# A nanobody against a nitrate reductase assembly chaperone, mutation by mutation

The surface covered by this nanobody was a patch of helices, where leucines and phenylalanines lay among serines, glutamines and charged side chains. It belonged to the nitrate reductase molybdenum cofactor assembly chaperone from Chloroflexota. The structures were predicted, and every verdict on binding was computed from their interfaces rather than measured.

The target sequence: MNQDIVGRLYASFADLLSYPAPSIFDQADDCLAQLQDLCPEAVSAFEHFLRGLRQCELEKLMELYTTTFDMQPVCYPYIGYQLFGESYKRGALMAQLNETYRAFGFLAERELPDHIAVTLRFLGLDAANREGEFCQSLLRSGLIPALEKMIQPFGAESENPYFWLLIALQRFLVQIAEKEFDHAR

The starting nanobody: EVQLVESGGGLVQPGGSLRLSCAASGFTFSVLFVIGWVRRAPGKGEELVARIDLTDDETYYADSVKGRFTISADISKNTAYLQMNSLRVEDTAVYYCARLLRRGSSDFVASIWGQGTLVTVSS

Folding the sequences together gives this model.
Amino acid sequence: MNQDIVGRLYASFADLLSYPAPSIFDQADDCLAQLQDLCPEAVSAFEHFLRGLRQCELEKLMELYTTTFDMQPVCYPYIGYQLFGESYKRGALMAQLNETYRAFGFLAERELPDHIAVTLRFLGLDAANREGEFCQSLLRSGLIPALEKMIQPFGAESENPYFWLLIALQRFLVQIAEKEFDHAR
Amino acid sequence: EVQLVESGGGLVQPGGSLRLSCAASGFTFSVLFVIGWVRRAPGKGEELVARIDLTDDETYYADSVKGRFTISADISKNTAYLQMNSLRVEDTAVYYCARLLRRGSSDFVASIWGQGTLVTVSS
């Protein structure tokens, strides 16, 4: 079953921002191929990510993921936390995300609903999903600002490949927001 | 059927007060939304009077209304408010509620408009 190209890129970034499995290397190659046509602006950063990724065995990559996003993380990967900290507003966002996920038959298996990979995978389900008022705000006021905060702890020239994955994602999301804005007239 | 519905407009004397309400219909407010009030006076363009970013409760006010107007929102009621105090004749306008989308880092555009509520400030 083929989703639109934008939806597939959302899902690809969600996969790459999930705990690494052996398929990550093929997934990264596929993501780069799709980016070259749809979002050239993200390609340089994504190639940087891919070079760093290919210098790691899977076990090392699992360790790197954990130190980057899980245990005493460099970068806390929850958009609600980045926006609101531990507050009632994060709770409200998570409740709205769960309500929306349930309405679309989407399940955030084994993860909090505001994990960046979960939100990306949800947005990748189909184009009609992305046109709703909540989903537009999730992209523009949730993901993009939260991602900017996620990138800051790495420093400007980090050698962590996940830094470059986040930069590529940022460029993709900004491009999508600009395109959808033109259509939303 | 997604819409914003304004209420609370009317005729008031200079120095008086009004409270405008803006209720969502067909959708619910989110902590991610930005809500604004835009006014249109006869013979003038649109002026963003106030906005509130529900993400961090940051507010903006036009210089012409600072200190006199207060924007707020109650997410649980899907309603935003504009408290207008010390009204002046030049505040006479149709006031529109709008849901704003971030266009860039510092720019917004309305994605949902209300139909407007008339405020007339006159002796």
């Amino acid at each position: 079953m083929n989703q639109d190209i934008v939806g597939r890129l959302y899902a690809s970034f969600a996969d790459l921002l999930s705990y690494p499995a052996p398929s990550i290397f093929d997934q990264a190659d596929d993501c780069l191929a799709q980016l070259q046509d749809l979002c050239p602006e993200a390609v340089s950063a994504f190639e940087h990510f891919l070079r760093g990724l290919r210098q790691c065995e899977l076990e090392k990559l699992m360790e790197l993921y954990t130190t980057t996003f899980d245990m005493q993380p460099v970068c806390y990967p929850y958009i609600g936390y980045q926006l609101f900290g531990e507050s009632y507003k994060r709770g409200a966002l998570m409740a709205q995300l769960n309500e929306t996920y349930r309405a679309f038959g989407f399940l955030a298996e084994r993860e909090l609903p505001d994990h960046i990979a979960v939100t990306l995978r949800f947005l990748g389900l189909d184009a009609a999903n992305r046109e709703g008022e909540f989903c537009q705000s999730l992209l523009r006021s949730g993901l993009i600002p939260a991602l900017e905060k996620m990138i800051q702890p790495f420093g400007a020239e980090s050698e962590n490949p996940y830094f470059w994955l986040l930069i590529a994602l940022q460029r993709f999301l900004v491009q999508i927001a600009e395109k959808e804005f033109d259509h939303a007239r | 059927e997604v819409q914003l519905v304004e209420s609370g407009g009317g005729l008031v004397q200079p120095g008086g007060s009004l409270r405008l309400s803006c209720a969502a219909s067909g959708f619910t407010f989110s902590v991610l939304f930005v809500i604004g009030w835009v006014r249109r006076a006869p013979g003038k363009g649109e002026e963003l009077v106030a906005r509130i970013d529900l993400t961090d409760d940051e507010t903006y006010y036009a210089d012409s209304v600072k200190g006199r107007f207060t924007i707020s929102a109650d997410i649980s009621k899907n309603t935003a408010y504009l408290q207008m105090n010390s009204l002046r004749v030049e505040d006479t306008a149709v006031y529109y509620c709008a849901r704003l989308l971030r266009r860039g880092s510092s720019d917004f555009v309305a994605s949902i408009w209300g139909q407007g509520t008339l405020v007339t400030v006159s002796s």

Numbering ran sequentially along each chain, with no antibody scheme. In the nanobody's CDR1, Val31 rested against the target's Phe84 and Lys89, Leu32 nestled among Leu93, Ser137, Leu138 and Ser141, and Ser30 hydrogen-bonded to Gln96. CDR2 held the target's Lys89 through the Leu54 backbone and a salt bridge from Asp57. CDR3 covered the target's Glu133, Gln136, Arg140 and Phe181.

Each design was built on the best one so far, the current lead, and compared with it.

## V109Y

With V109Y, predicted binding was unchanged, and the starting nanobody remained the current lead. Val109 in CDR3 had leaned on the target's Phe181, and tyrosine did the same. The larger ring found no additional steady partner in this setting.

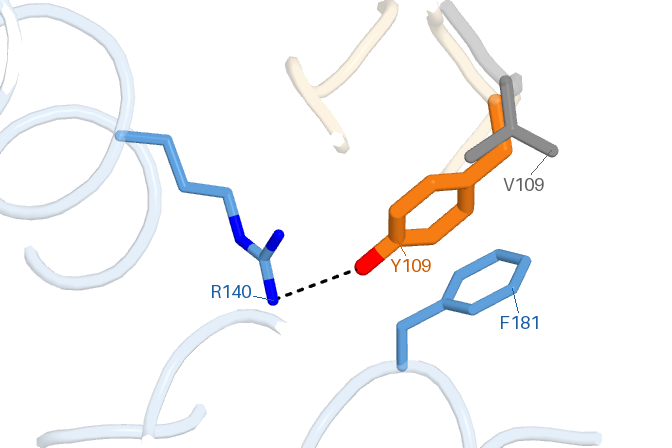
V109Y beside the target's Arg140 and Phe181, with the old side chain in gray, the new one in orange and target residues in blue. Only one of the repeated predictions is pictured each time, with dashes for its possible hydrogen bonds; only those that persist from model to model count as bonds in the text.

## T28Q + R103I

T28Q + R103I improved predicted binding and became the current lead. In CDR1, Thr28 had made no steady contact, and glutamine only grazed the target's Gln96. In CDR3, isoleucine took over from arginine against the target's Phe181. The contacts changed little, and this pair alone could not show which mutation mattered.

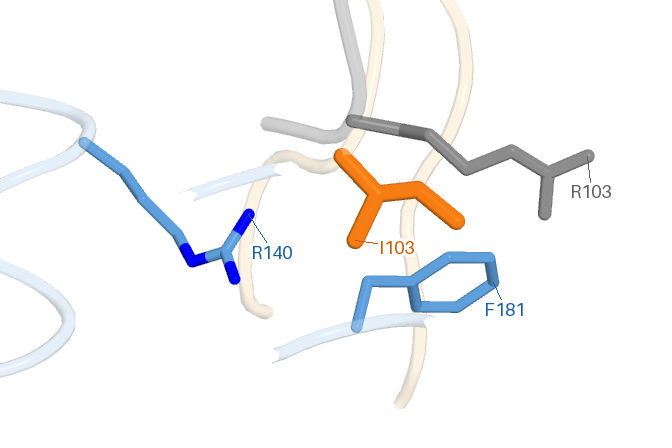
R103I with the target's Arg140 and Phe181.

## I112R

I112R was predicted to stabilize the complex and was carried forward. Ile112 in CDR3 had placed a hydrocarbon beside the target's negatively charged Glu133. Arginine kept that contact and added a salt bridge. The charge pairing probably outweighed two losses elsewhere: the binder's Leu32 left Gly142, and its Ser111 gave up a hydrogen bond to Glu133.

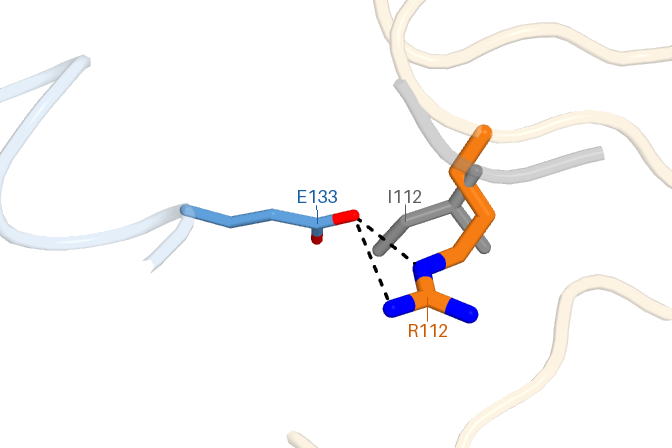
I112R next to the target's Glu133.

## L101Q

L101Q reduced predicted binding, so the current lead stood. Leucine and glutamine at this CDR3 position both lay against the target's Gln136 and Arg140. Here the amide gained no hydrogen bond, so it may have paid the cost of shedding water without compensation.

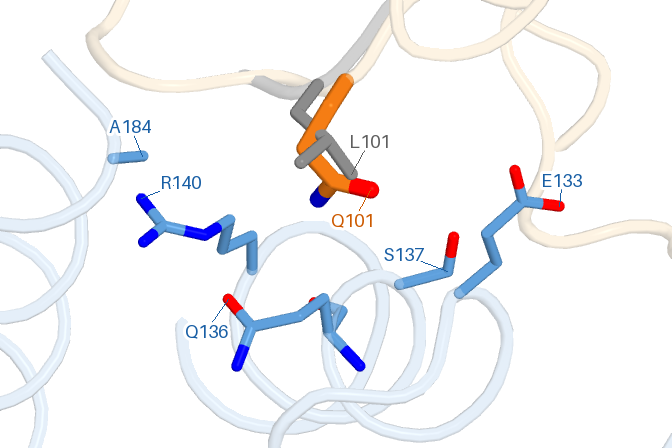
L101Q among the target's Glu133, Gln136, Ser137 and Arg140.

## R99L

The R99L design was predicted to bind better and took over as the current lead. Arg99 in CDR3 had hydrogen-bonded to the target's Ser137 and to the backbone of Glu133. Leucine surrendered both bonds and simply rested against Glu133.

Why might fewer bonds have helped? The binder's Arg112 now supplied the salt bridge to Glu133, and a second arginine nearby may have cost more to bury than its hydrogen bonds returned.

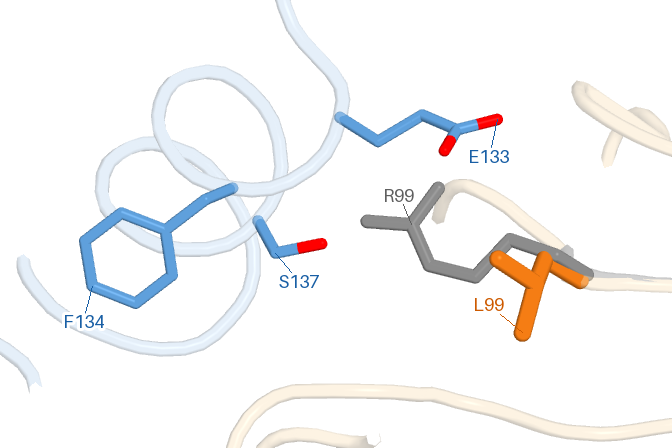
R99L with the target's Glu133, Phe134 and Ser137.

## I103R

I103R left predicted binding unchanged, and isoleucine stayed. The restored arginine touched the target's Phe181, as isoleucine had, while approaching the like charge of the target's Arg185. This indifference hinted that T28Q had contributed to the earlier paired gain, although the surrounding loop had changed since then.

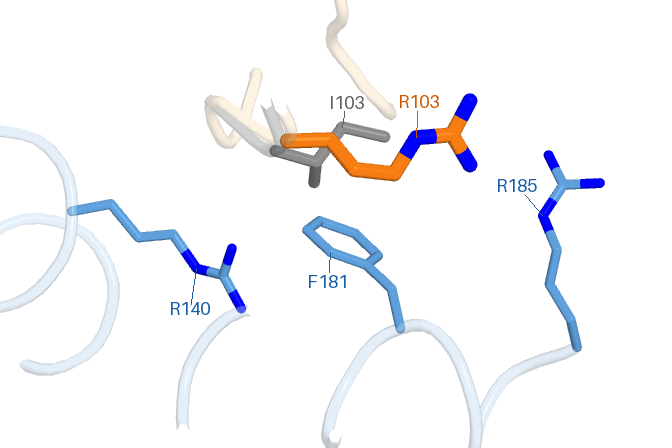
I103R near the target's Arg140, Phe181 and Arg185.

## T55S

T55S made no appreciable difference to predicted binding and was not kept. Serine in CDR2 preserved threonine's contact with the target's Phe84 and added a backbone hydrogen bond to Lys89. Meanwhile, the binder's Leu32 lost both its packing and its backbone bond with Ser141. The changes may have offset each other.

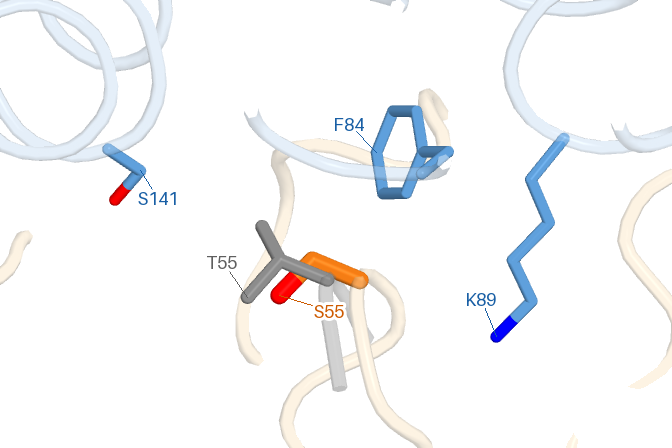
T55S with the target's Phe84, Lys89 and Ser141.

## L99D + L101I

L99D + L101I was predicted to destabilize the complex severely and was discarded. Asp99 put a negative charge beside the target's Glu133, where leucine had been neutral. Ile101 left the target's Gln136 and Arg140 for Glu133 and Phe181.

Elsewhere in the binder, Leu32 and Arg102 lost their backbone bonds to the target, and Thr55 traded its Phe84 contact for a backbone bond to Lys89. Charge repulsion was a plausible cause, but its effect could not be separated from that of the isoleucine.

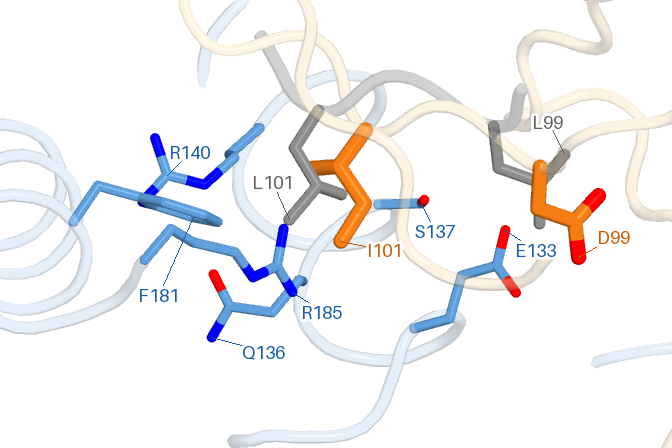
L99D + L101I among the target's Glu133, Gln136, Arg140 and Phe181.

## L32N

L32N sharply reduced predicted binding, and leucine was retained. Leu32 in CDR1 had fitted among the target's Leu93, Ser137, Leu138 and Ser141. With asparagine, the nanobody could not be placed reliably, so there were no new contacts to interpret. Since the two side chains were similar in size, the loss of hydrophobic character was the likely explanation.

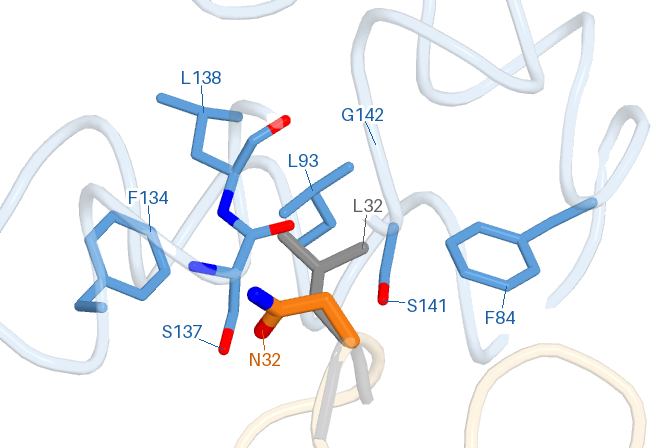
L32N laid onto the earlier design's pose, with target residues including Phe84, Leu93, Leu138 and Ser141.

## S30Q + F33Y

Predicted binding was unchanged by S30Q + F33Y, and neither CDR1 mutation was adopted. Gln30 touched the target's Gln96 and Phe134 but lacked serine's hydrogen bond to Gln96. Tyr33 kept phenylalanine's partners, Glu133, Phe134 and Ser137.

Nearby, the binder's Val31 gained packing and a backbone bond with Gln96, perhaps in compensation, while Leu32 reached Gly142 and lost its bond to Ser141.

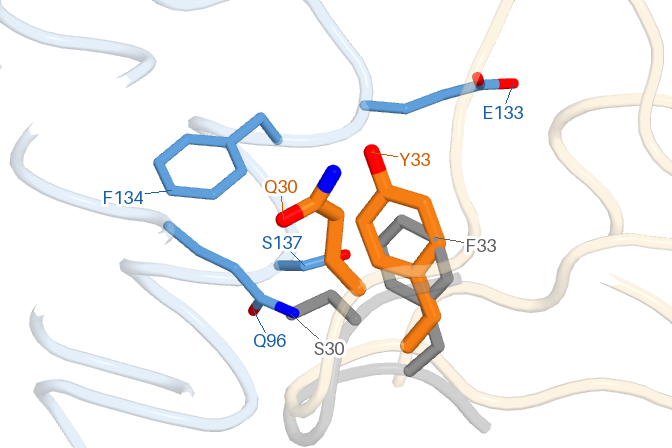
S30Q + F33Y with the target's Gln96, Glu133, Phe134 and Ser137.

## V34T + T55W

The V34T + T55W design was predicted to bind worse and was set aside. Val34 in CDR1 had only brushed the target's Ser141, and threonine made no lasting contact. Trp55 kept the contact with Phe84, reached Ser141 and formed a backbone bond to Lys89.

The binder's Leu32 lost its hold on Ser141, so the bulky ring may have intruded there. However, T55S had caused the same loss without penalty, and a more polar residue at position 34 could also have been responsible.

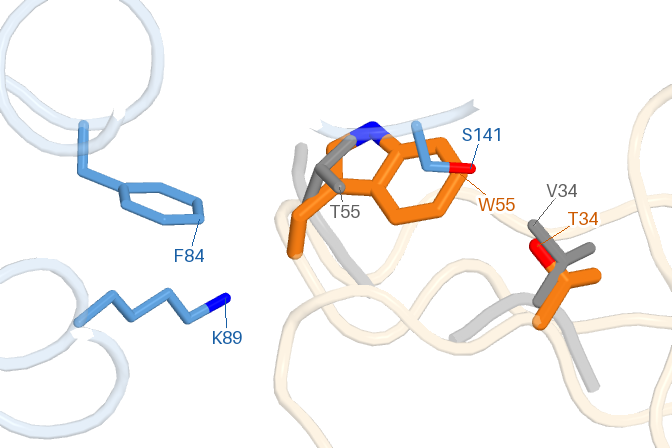
V34T + T55W with the target's Phe84, Lys89 and Ser141.

## L32S + T55L

L32S + T55L greatly reduced predicted binding and went no further. In the current lead, Leu32 had reached the target's Leu93 and Leu138, and Thr55 had touched Phe84. The variant had no trustworthy bound arrangement. The resemblance to L32N pointed toward the polar residue at position 32, although T55L was never tested alone.

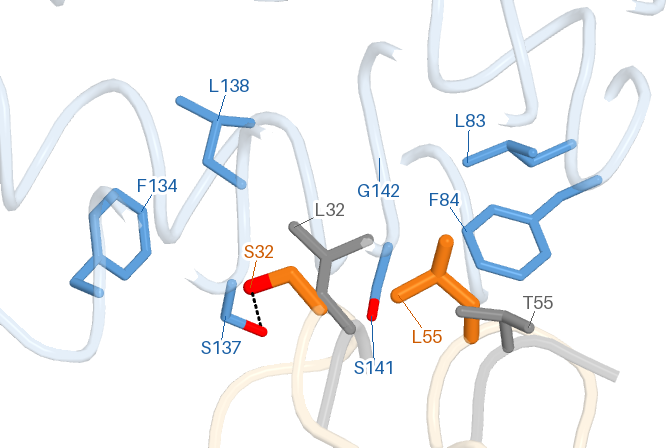
L32S + T55L with target residues including Leu83, Phe84, Leu138 and Ser141.

## V31Q + V109F

V31Q + V109F was predicted to destabilize the complex strongly, leaving the current lead in place. Gln31 kept valine's contacts with the target's Phe84 and Lys89 but lost Leu93. Phe109 stayed against Phe181 and added Ala184. The whole nanobody shifted, and its Thr55 came away from Phe84. Either a polar amide on a largely hydrophobic patch or the added bulk in CDR3 might have moved it.

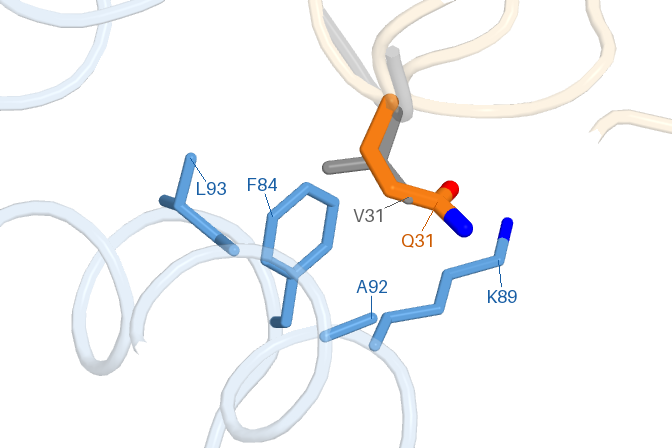
V31Q facing the target's Phe84, Lys89, Ala92 and Leu93.

## S30Y + V31Q

With S30Y + V31Q, predicted binding was reduced, and the pair was dropped. Tyr30 spread over the target's Leu93, Gln96, Phe134 and Ser137 but forfeited serine's hydrogen bond. Gln31 retained valine's partners and added a backbone bond to Gln96. The binder's Ser111 also met Glu133, while Leu32 lost its bond to Ser141.

Broader contact was therefore not enough. Crowding by the ring or burial of the amide may have outweighed it.

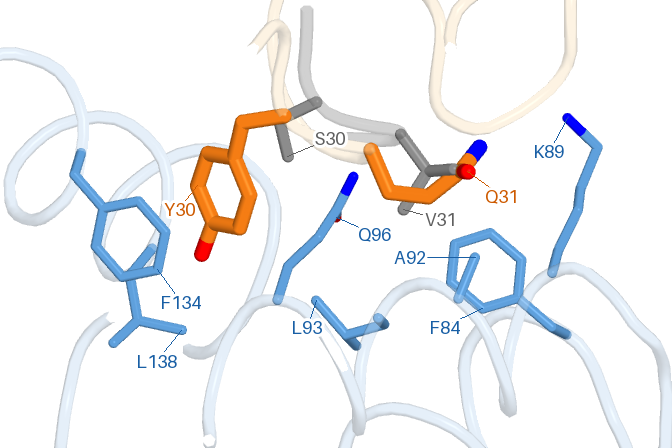
S30Y + V31Q with target residues including Phe84, Leu93, Gln96 and Phe134.

## S30H

The S30H design was predicted to bind far worse, so serine stayed. Histidine preserved the hydrogen bond to the target's Gln96 and the contact with Phe134, and also pressed against Gln96. The binder's Val31 gained a backbone bond to Gln96, and Leu32 gained Gly142 while losing its bond to Ser141.

Much the same rearrangement had been harmless with S30Q + F33Y, so the contacts did not explain this large drop.

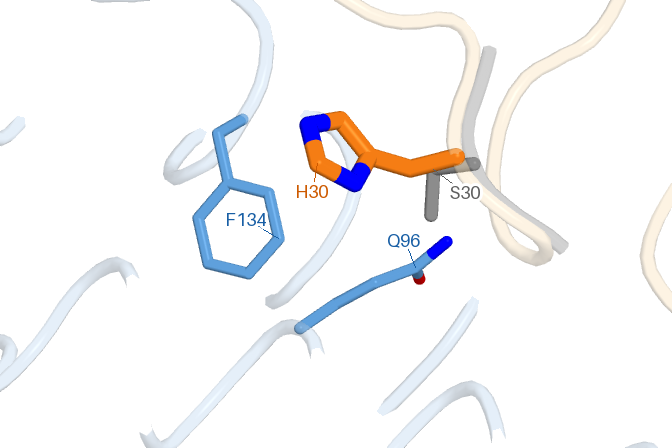
S30H beside the target's Gln96 and Phe134.

## V31Y

V31Y was predicted neither to stabilize nor to destabilize the complex, and valine remained. Tyrosine held on to the target's Phe84 and Lys89 and exchanged Leu93 for Ala92. The binder's Leu32 stopped packing against Ser141, and Thr55 left Phe84. The ring's nonpolar face apparently made an adequate substitute for valine.

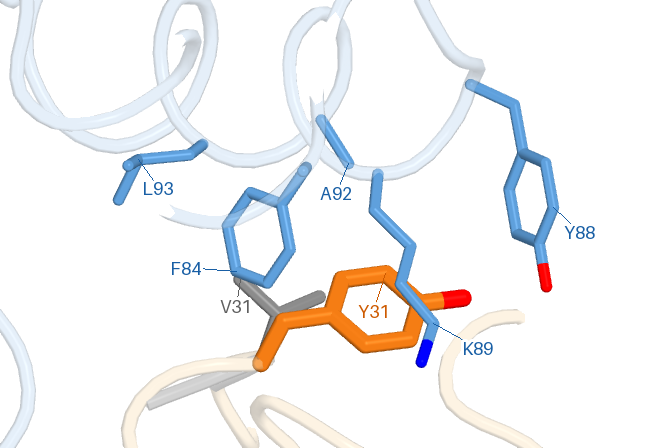
V31Y among the target's Phe84, Tyr88, Lys89, Ala92 and Leu93.

## R102Q

R102Q reduced predicted binding and was not retained. Both residues at this CDR3 position bonded to the target's Arg140 through the backbone, so the contacts offered no explanation. Arginine may have influenced the loop's shape or longer-range electrostatics.

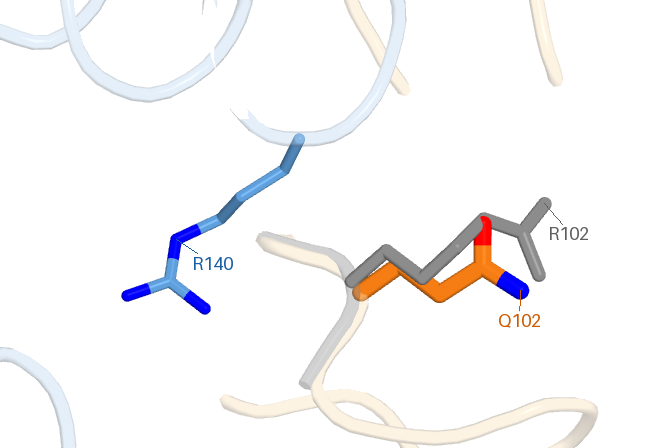
R102Q next to the target's Arg140.

## L101Q + V109Y

L101Q + V109Y improved predicted binding and became the current lead. Gln101 kept leucine's contacts with the target's Gln136 and Arg140, and this time hydrogen-bonded to Ser137. Tyr109 lay against Arg140 as well as valine's old partner, Phe181.

Separately, on earlier leads, L101Q had been unfavorable and V109Y neutral. The two may have supported each other around Arg140. Alternatively, replacing the binder's Arg99 may have freed Ser137 to partner the glutamine. These designs could not distinguish the two readings.

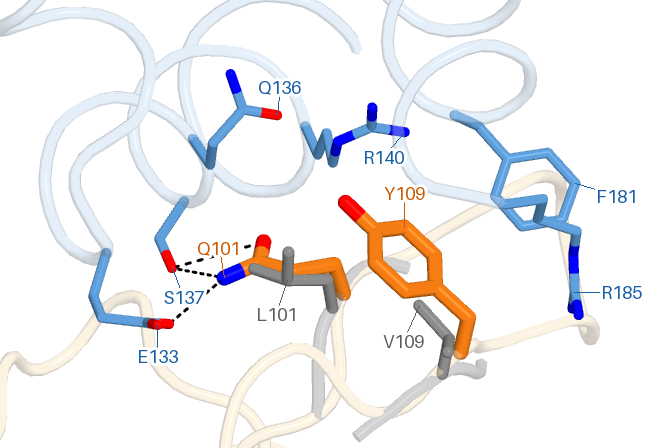
L101Q + V109Y with target residues including Gln136, Ser137, Arg140 and Phe181.

## What the target wanted from a binder

That last design was the best overall and was predicted to bind far better than the start, with a confidently modelled interface. It carried T28Q + R99L + L101Q + R103I + V109Y + I112R.

The final sequence: EVQLVESGGGLVQPGGSLRLSCAASGFQFSVLFVIGWVRRAPGKGEELVARIDLTDDETYYADSVKGRFTISADISKNTAYLQMNSLRVEDTAVYYCALLQRIGSSDFYASRWGQGTLVTVSS

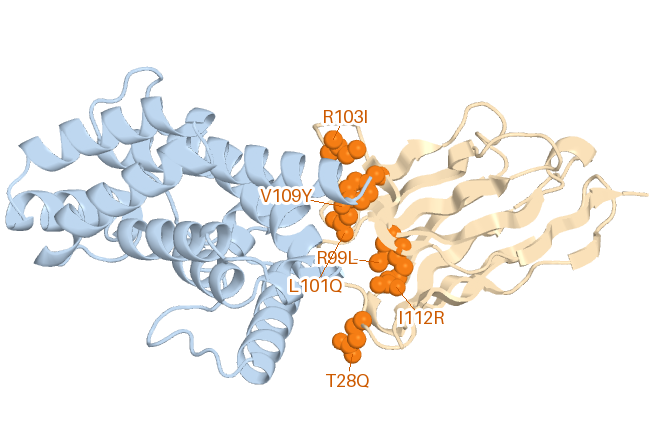
The whole final complex, with the target in pale blue, the binder in pale orange and side chains that differ from the start as orange spheres.

In CDR1, the predictions favored a hydrophobic anchor, with Leu32 seated among the target's Phe84, Leu93 and Leu138. Its side chain seemed to matter more than its backbone bond to Ser141, which the final design lacked. Beside it, position 31 accepted valine or tyrosine, and a small serine at position 30 suited the target's Gln96. In CDR2, Asp57 still paired with the target's Lys89, though it was never varied, and threonine or serine served at position 55.

In CDR3, the predictions favored meeting the target's Glu133 with a positive Arg112 and a neutral Leu99. They also favored keeping Arg102, and combining Gln101, bonded to the target's Ser137, with Tyr109 across Arg140 and Phe181. Position 103 accepted either isoleucine or arginine.

The clearest things to avoid were a small polar residue at binder position 32, histidine at 30 and, less severely, glutamine at 102. Aspartate at 99, glutamine at 31, tyrosine at 30 and tryptophan at 55 were also suspect, but only on the evidence of paired mutations. Across this surface, the predictions favored side chains chemically matched to their neighbors over those that merely touched more of the target.